# Reviewing a minibinder against a methyltransferase surface

A proline on one of the target's helices is the landmark of this site, with a methionine beside it and small alanine and glycine residues further along. The target is a methyltransferase type 11 domain-containing protein from seed plants (Spermatophyta), and the binder is a 94-residue minibinder.

Target sequence: MMLRDVSSCNTYNYGDALYWDTRYVQEAGSFDWYQCYSALRPYVRHCVSTSSRVLMVGCGNAVMSEDMVKDGYEEIVNVDISTVAIDMMKRKYEDVPQMKYLQMDVRDMSFFPDESFDAVIDKGTLDSLMCGTNAPMCAAQMLGEVSRLLKNGGVYMLVTRGPKFLLVTSKLYFETSNNCCFLLCVDNIW

Starting binder: DDDDDDKKKKAKKALKQLEKELKKLLKEIKDDDDDDDDDDDDDDEEERAQWLVVFLLADAFGPLKRVGLSPSEWKKIKKEIYELAEEFEKKLKR

Backbone model:
């Protein structure tokens, strides 16, 4: 039933849990809207150590966390607003202790304590919020939570198709002592 | 304490700078409007503006987090940031 991709940015409410629940039921298989892990691996390995506690926001039914665990990542917490996606992935990976799955709205992640993650990986979730109503406010809410959850020196890695008119790489970072978060624009990766 | 008051002043200064950058961005977007007979370009311009706001918001959170506000003051500053983002979108749509 998917009638449009996230990169086209339209007025439909992509942040709505009902929309994503319906989509995941209709497309029960795994799909990946953005670059696969093999393409992202050089950047992930550069910015995020395998010993990091990683938060994957808006995980959907993507297999990136599984690929990262196979590559040595020890703890990945995955969150998504869709209960259907989370229930499917919990069952799929019930025997993989490195991966956790929690239903959660990224604009309110108060379940997690301040500064509890070394890295946040966002593969298309900010993009989804930007297609919905109140996009700048919703984005600010998510970025506020991401900022709160990251430890000093933590990394926010954004994989985005971005706005069509921005064709250059950008760094968006939450710098604390001596590290920065990255903005990765997949369509414009050098 | 006096240390907390200094932190609040630093946060308010950073918030004022964010507001200034948002107003500058809004002015630049409206000054750059071309004569365009096609209505489809209005949606692209709004999307561009919204993404530029997101980048400004992302740039603001780092410095504000480094101020070291108490949890209650940080919650208040975040609420002000959310209101600035909402106000910008309203002004963009006129």
């Amino acid at each position: 039933m998917m009638l449009r991709d996230v990169s086209s940015c339209n007025t439909y409410n992509y942040g709505d849990a009902l929309y994503w629940d319906t989509r995941y039921v209709q497309e029960a298989g795994s799909f990946d809207w953005y670059q696969c892990y093999s393409a992202l691996r050089p950047y992930v390995r550069h910015c995020v150590s395998t010993s990091s506690r990683v938060l994957m926001v808006g995980c959907g039914n993507a297999v990136m966390s599984e690929d990262m665990v196979k590559d040595g990542y020890e703890e990945i917490v995955n969150v998504d607003i869709s209960t259907v996606a989370i229930d499917m992935m919990k069952r799929k990976y019930e025997d993989v202790p490195q991966m956790k799955y929690l239903q959660m709205d990224v604009r309110d992640m108060s379940f997690f304590p301040d500064e509890s993650f070394d890295a946040v990986i966002d593969k298309g979730t900010l993009d989804s919020l930007m297609c919905g109503t109140n996009a700048p406010m919703c984005a600010a809410q998510m970025l506020g939570e991401v900022s709160r959850l990251l430890k000093n020196g933590g990394v926010y890695m954004l994989v985005t198709r971005g706005p069509k008119f921005l064709l250059v790489t950008s760094k968006l970072y939450f710098e604390t002592s001596n590290n920065c978060c990255f903005l990765l624009c997949v369509d414009n990766i050098w | 304490d006096d240390d907390d008051d200094d932190k609040k002043k630093k946060a308010k200064k950073a918030l004022k700078q964010l507001e200034k950058e948002l107003k500058k961005l809004l002015k630049e977007i409206k000054d750059d409007d071309d004569d365009d007979d096609d209505d489809d370009d209005d949606d692209d311009e709004e999307e561009r503006a919204q993404w530029l706001v997101v980048f400004l918001l992302a740039d603001a959170f780092g410095p504000l987090k480094r101020v070291g506000l108490s949890p209650s003051e940080w919650k208040k500053i975040k609420k002000e940031i959310y209101e600035l983002a909402e106000e910008f979108e309203k002004k963009l749509k006129r």

All structures and outcomes here come from computation, not from an assay. Each trial applies its swaps to the baseline, the best design so far. Residues numbered above 100 are the target's, and the rest are the binder's.

## Trial 1

The predicted effect of p.Ala49Leu, p.Lys65Tyr and p.Ala85Leu on binding is negative. Lys65, on binder helix 2, hydrogen-bonds to the target backbone at Ser147 and Leu150. Tyrosine lies against Ser147 and Arg148 without those bonds, a likely cost. Leu85 adds Met137 to its Pro136 contact, position 49 stays off the interface, and the binder shifts. The swaps are dropped.

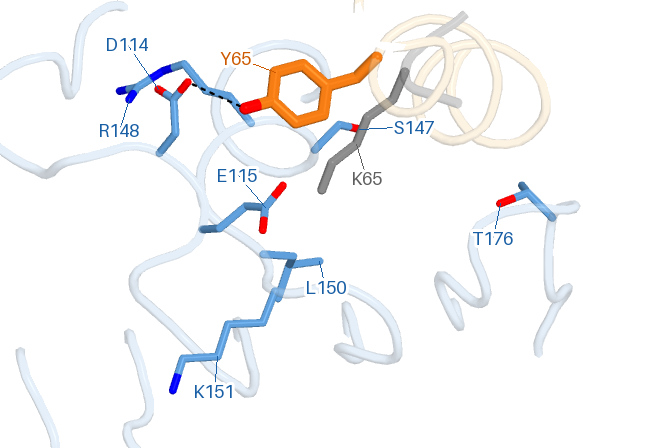
The p.Lys65Tyr swap, with the old side chain gray, the new one orange, and target residues including Ser147, Arg148 and Leu150 blue. Each close-up shows one of several predicted models, with close polar atoms joined by dashes; the text follows the consensus of the predictions, so the two can differ.

## Trial 2

The variant with p.Phe55Leu, p.Leu57Val, p.Trp74Tyr and p.Glu89Ser is predicted to perform better than the baseline. On helix 2, position 55 keeps Leu166 and trades Leu172 and Leu183 for Phe165, while Val57 retains Ala140. On helix 3, Tyr74 grazes Ser147 and Ser89 stays on Pro136. Smaller side chains may seat the helices more comfortably, though no single swap can take the credit. All four carry forward.

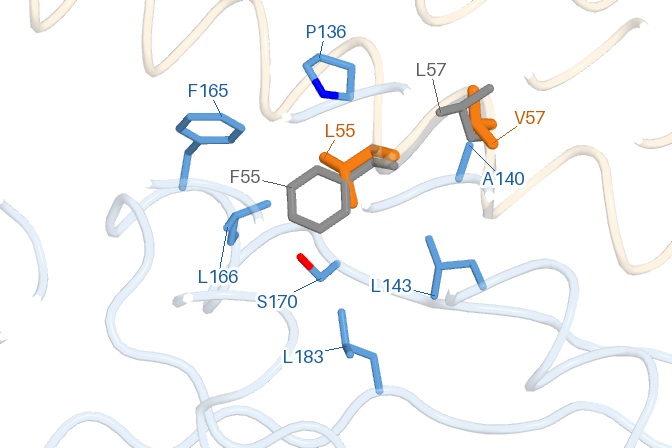
The p.Phe55Leu and p.Leu57Val swaps with target Ala140, Phe165 and Leu166.

## Trial 3

In modelled binding, p.Phe61Ser, p.Lys65Arg and p.Ala85Ile make the binder far inferior to the baseline. No reliable pose emerges. In the baseline, Phe61 on helix 2 covers Leu143, Gly144 and Ser147, a patch serine is probably too small to bury. Arginine keeps the charge of Lys65 but may not reproduce its hydrogen-bond geometry. The baseline stands.

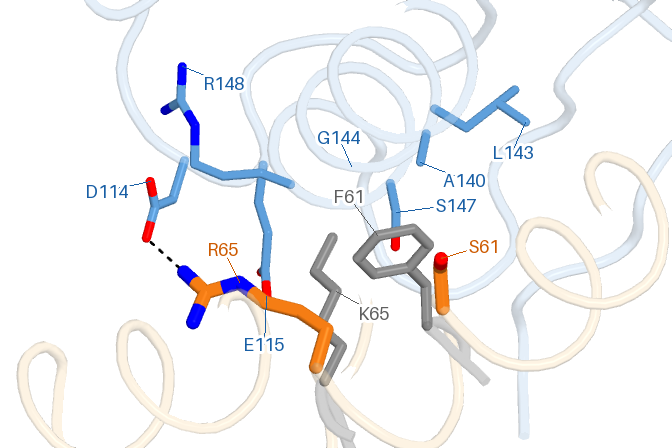
The p.Lys65Arg and p.Phe61Ser swaps with target Leu143, Gly144 and Ser147.

## Trial 4

The computed effect of p.Glu47Arg, p.Phe61Val, p.Lys65Phe and p.Arg66Met is strongly detrimental. The binder cannot be placed with confidence, so only the old contacts offer clues. Phenylalanine cannot donate the hydrogen bonds of Lys65, methionine cannot keep the salt bridge from Arg66 to Glu175, and valine offers less surface than Phe61. Nothing is kept.

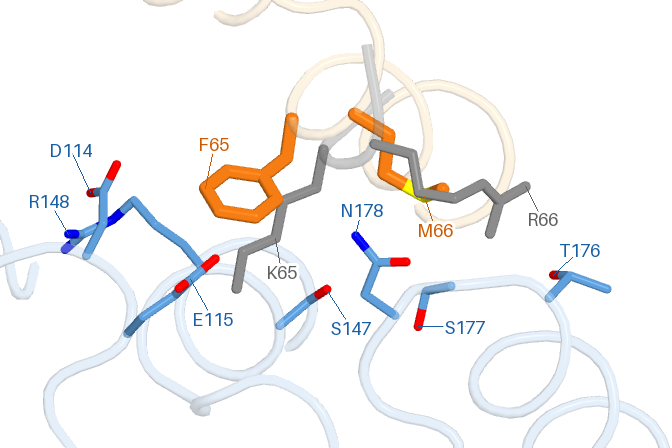
The p.Lys65Phe and p.Arg66Met swaps with target Glu115, Ser147 and Thr176.

## Trial 5

Together, p.Gln50Ile, p.Leu52Lys, p.Lys65Val and p.Lys93Met leave the binder's predicted hold much looser. Val65 still meets Ser147 but gives up Glu115 and the backbone bonds, while Lys52 puts a charged residue against nonpolar Phe165. Either could outweigh the new contact between Ile50 and Met130. The pose moves, Val54 leaves Pro136, and the set is discarded.

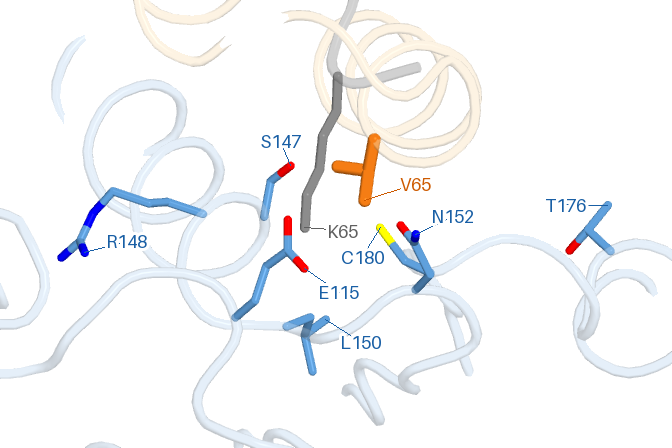
The p.Lys65Val swap with target Glu115, Ser147 and Leu150.

## Trial 6

With p.Leu55Tyr, p.Ala58Val, p.Glu86Val and p.Lys93Ile, binding is expected to go down sharply. Leu55 rests on Phe165 and Leu166, whereas tyrosine finds no stable partner. Val58 presses on Leu143, which alanine only brushes, and Val86 loses Asn134. Added bulk on helix 2 may explain why the binder shifts, parting Val54 from Pro136 and Tyr82 from Met137. The baseline stays.

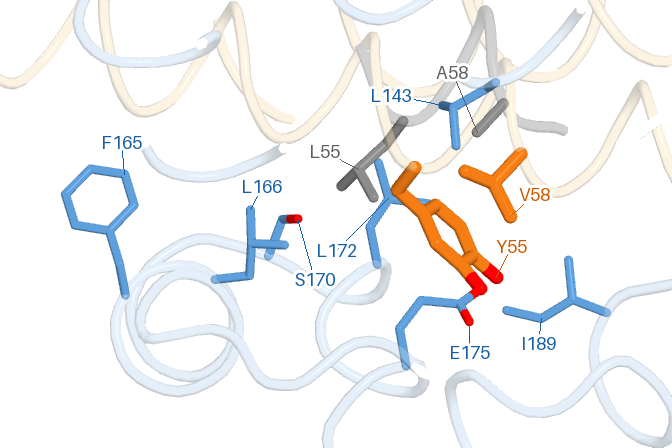
The p.Leu55Tyr and p.Ala58Val swaps with target Leu143, Phe165 and Leu166.

## Trial 7

The predicted effect of p.Gln50Glu, p.Val53Ala and p.Gly68Gln is positive. Position 50 remains on Pro136, Ala53 withdraws from it, and Gln68, in a loop, lightly meets Asn152. As the pose adjusts, Val54 loses Pro136 and Lys65 loses Glu115. These contacts do not explain the gain. All three swaps join the baseline.

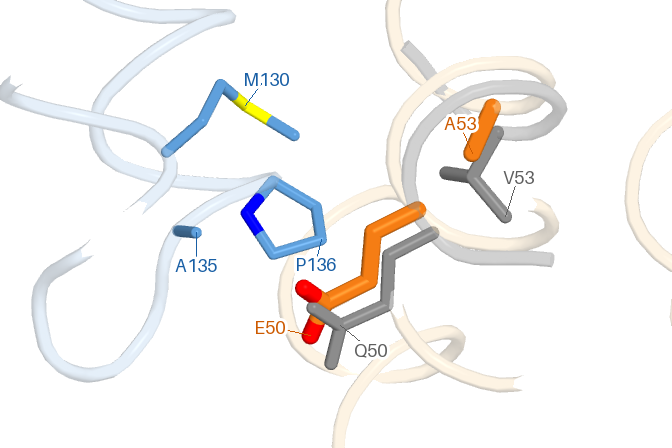
The p.Gln50Glu and p.Val53Ala swaps with target Met130, Ala135 and Pro136.

## Trial 8

The variant with p.Tyr82Phe and p.Glu86Asp is predicted to perform far worse than the baseline. On helix 3, Tyr82 spans Met137, Ala140 and Gln141, and Glu86 leans on Met137. The swaps remove only a hydroxyl and a methylene, yet no dependable pose remains. The tyrosine's polar tip, the glutamate's reach or both may matter. Neither swap is kept.

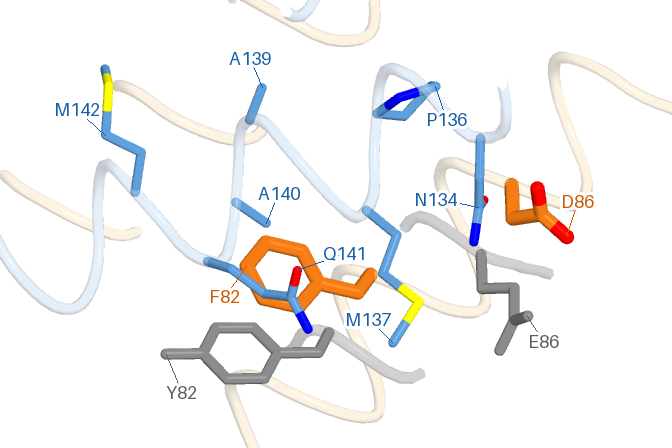
The p.Tyr82Phe and p.Glu86Asp swaps laid onto the earlier pose, with target Met137, Ala140 and Gln141.

## Trial 9

In computed binding, p.Leu55Gly, p.Asp59Tyr, p.Lys65Glu and p.Lys78Glu make the binder markedly inferior. Its placement is uncertain. Glu65 cannot donate hydrogen bonds to backbone carbonyls, and Glu78 would face Glu145, the salt-bridge partner of Lys78, with a like charge. Glycine removes the side chain that meets Leu166 and may destabilize helix 2. The baseline is unchanged.

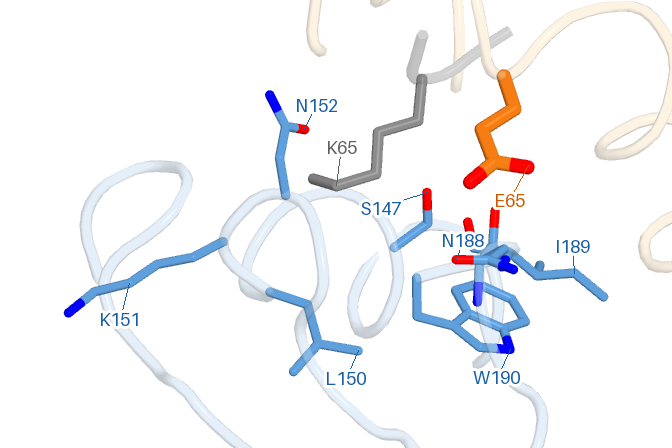
The p.Lys65Glu swap laid onto the earlier pose, with target Ser147, Leu150 and Trp190.

## Trial 10

The modelled effect of p.Tyr82Lys and p.Ala85Arg is highly unfavorable. No convincing complex forms. Tyr82 and Ala85 cover the largely nonpolar stretch around Pro136, Met137 and Ala140, where long cationic side chains would probably be costly to bury. Both swaps are dropped.

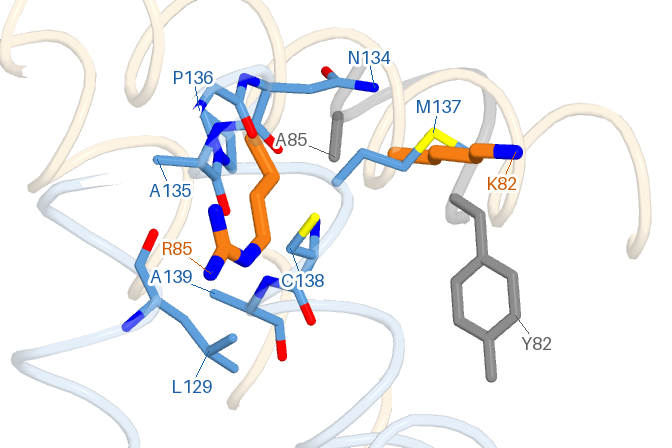
The p.Ala85Arg and p.Tyr82Lys swaps laid onto the earlier pose, with target Pro136 and Met137.

## Trial 11

The pair p.Glu50Lys and p.Ser89Leu leaves the predicted hold far looser. Both positions still touch Pro136, and Leu89 even adds Asn134, so lost contacts are no explanation. Charge reversal or extra bulk beside the proline could be responsible. The baseline stands.

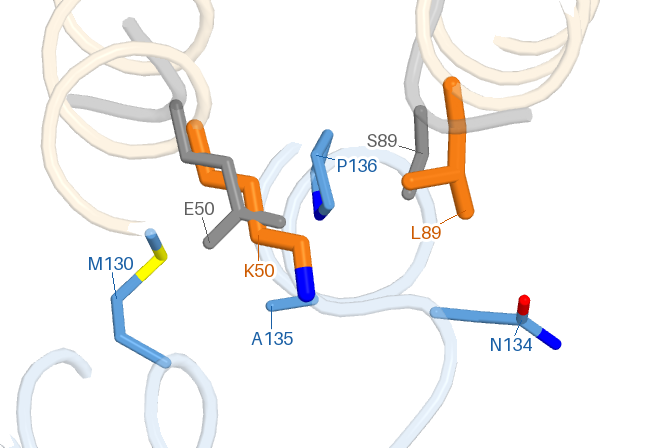
The p.Ser89Leu and p.Glu50Lys swaps with target Asn134 and Pro136.

## Trial 12

If p.Leu52Tyr, p.Phe61Ile, p.Arg66Glu and p.Lys78Glu are applied, predicted binding falls steeply. The pose is unresolved. Branched isoleucine may fit over Gly144 less well than a flat ring. The glutamates would likely forfeit the bond from Arg66 to the Asn188 backbone and the salt bridge from Lys78 to Glu145. None carries forward.

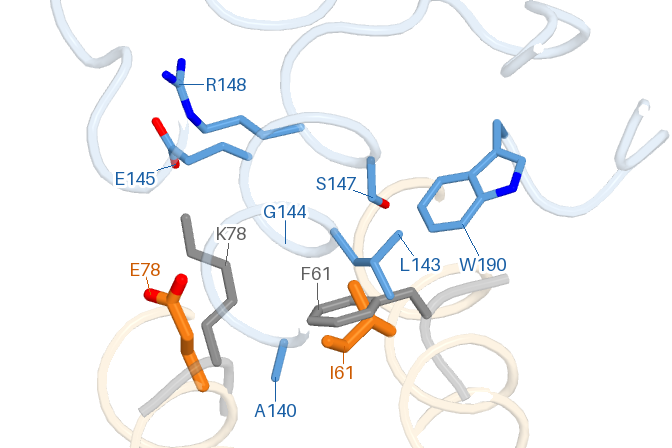
The p.Phe61Ile and p.Lys78Glu swaps laid onto the earlier pose, with target Leu143, Gly144 and Glu145.

## Trial 13

The expected effect of p.Glu50Tyr, p.Leu55Glu, p.Ala58Met and p.Lys65Thr on binding is strongly negative. With no trustworthy pose, the causes are conjecture. Glu55 would bring charge to Leu166, Met58 could crowd Trp190, and Thr65 is probably too short for lysine's backbone bonds. The set is rejected.

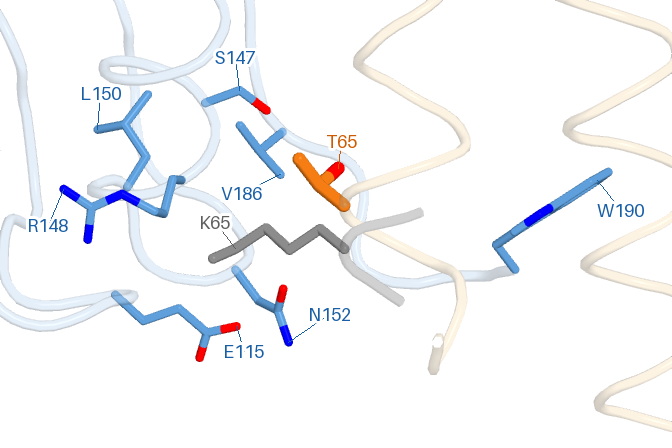
The p.Lys65Thr swap with target Ser147, Leu150 and Trp190.

## Trial 14

The variant with p.Leu52Ala, p.Gly62Asp and p.Arg66Leu performs much worse than the baseline in prediction. It has no well-defined position on the target. Alanine would offer Phe165 less surface, aspartate adds bulk and charge where Gly62 skims Ile189, and leucine cannot replace arginine's hydrogen bond to Asn188. The baseline stays.

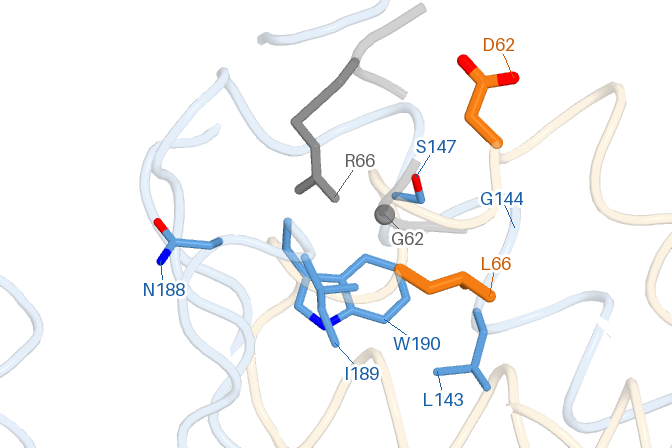
The p.Arg66Leu and p.Gly62Asp swaps laid onto the earlier pose, with target Asn188, Ile189 and Trp190.

## Trial 15

For predicted binding, p.Arg48Glu, p.Ala58Lys, p.Ile81Trp and p.Glu86Asn make the binder far inferior. No pose is credible. Lys58 and Trp81 may overfill the spaces beside Trp190 and Ala140, while shorter residues at 48 and 86 could lose Phe165 and Met137. All four are dropped.

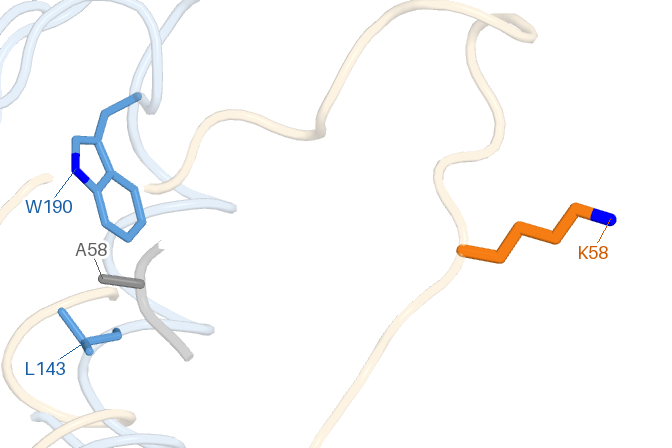
The p.Ala58Lys swap laid onto the earlier pose, with target Leu143 and Trp190.

## Trial 16

The computed effect of p.Lys75Arg and p.Lys78Arg is favorable. Arg78 keeps the Gly144 contact and Glu145 salt bridge and now also lies against Glu145, although positively charged Arg148 remains close. Tyr74 gains a hydrogen bond to the Gly144 backbone, and Val54 returns to Pro136. Position 75 makes no lasting contact either way, so the broad guanidinium group at 78 is the likelier contributor, though it is not tested alone. Both swaps carry forward.

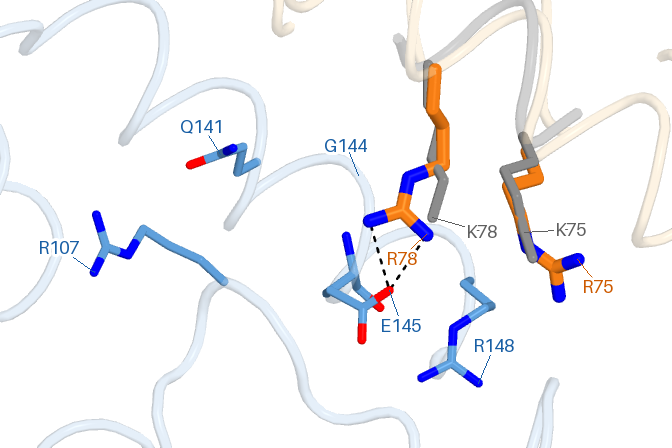
The p.Lys78Arg and p.Lys75Arg swaps with target Gly144, Glu145 and Arg148.

## Trial 17

Combined, p.Leu52Val, p.Ala58Val, p.Phe61Gln and p.Tyr82Phe leave the modelled hold much looser. The binder has no reliable placement. In the baseline, Ala58 and Phe61 both meet Phe174, so valine may crowd that spot while glutamine removes its aromatic cover. Valines also tend to weaken helices. The swaps are not kept.

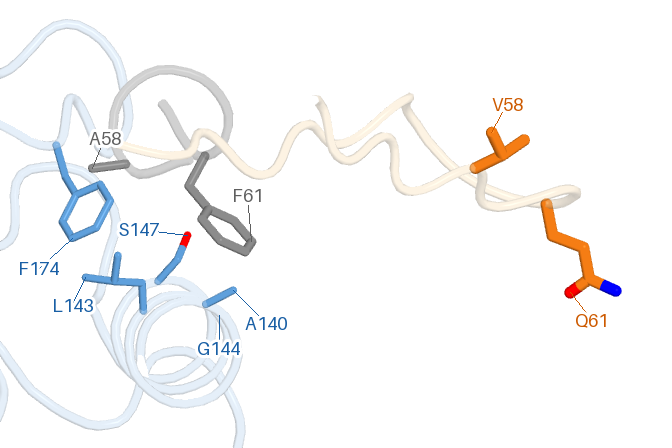
The p.Ala58Val and p.Phe61Gln swaps laid onto the earlier pose, with target Leu143, Gly144 and Phe174.

## The resulting design

The best design comes from trial 16 and also carries the swaps of trials 2 and 7. It has a confidently modelled interface and is predicted to bind far better than the start.

Final binder: DDDDDDKKKKAKKALKQLEKELKKLLKEIKDDDDDDDDDDDDDDEEERAEWLAVLLVADAFGPLKRVQLSPSEYRKIRKEIYELAEEFSKKLKR

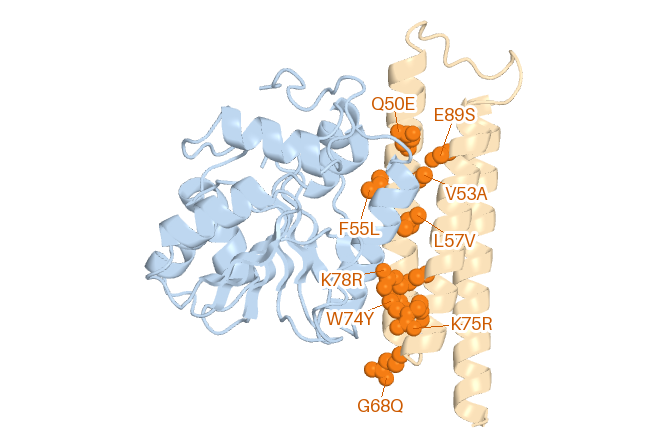
The whole final complex, with the target pale blue, the binder pale orange and side chains that differ from the start as orange spheres.

## What this target wants

Every trial changes several residues, so preferences at single positions are inferences.

On helix 2, the predictions favor a nonpolar face. Trp51, never varied, sits among Leu126, Met130, Pro163, Phe165 and Leu166. Leu52 meets Phe165, Val54 and Val57 cover Ala139 and Ala140, and the Phe61 ring lies over Leu143, Gly144 and Ser147. Leucine is the favored residue tried at 55, although it has no firm contact in the final model. Lys65 supplies hydrogen bonds to the Ser147 and Leu150 backbone.

On helix 3, they favor Tyr74 bonding to Gly144, arginine at 78 opposite Glu145, and Tyr82 and Glu86 against Met137. Pro136 is best flanked by small Ala85 and Ser89, with Glu50 from helix 2.

The predictions argue against replacing Phe61, Lys65 or Tyr82, even conservatively, against enlarging Ala58 or Ala85, and against an acidic residue at 78.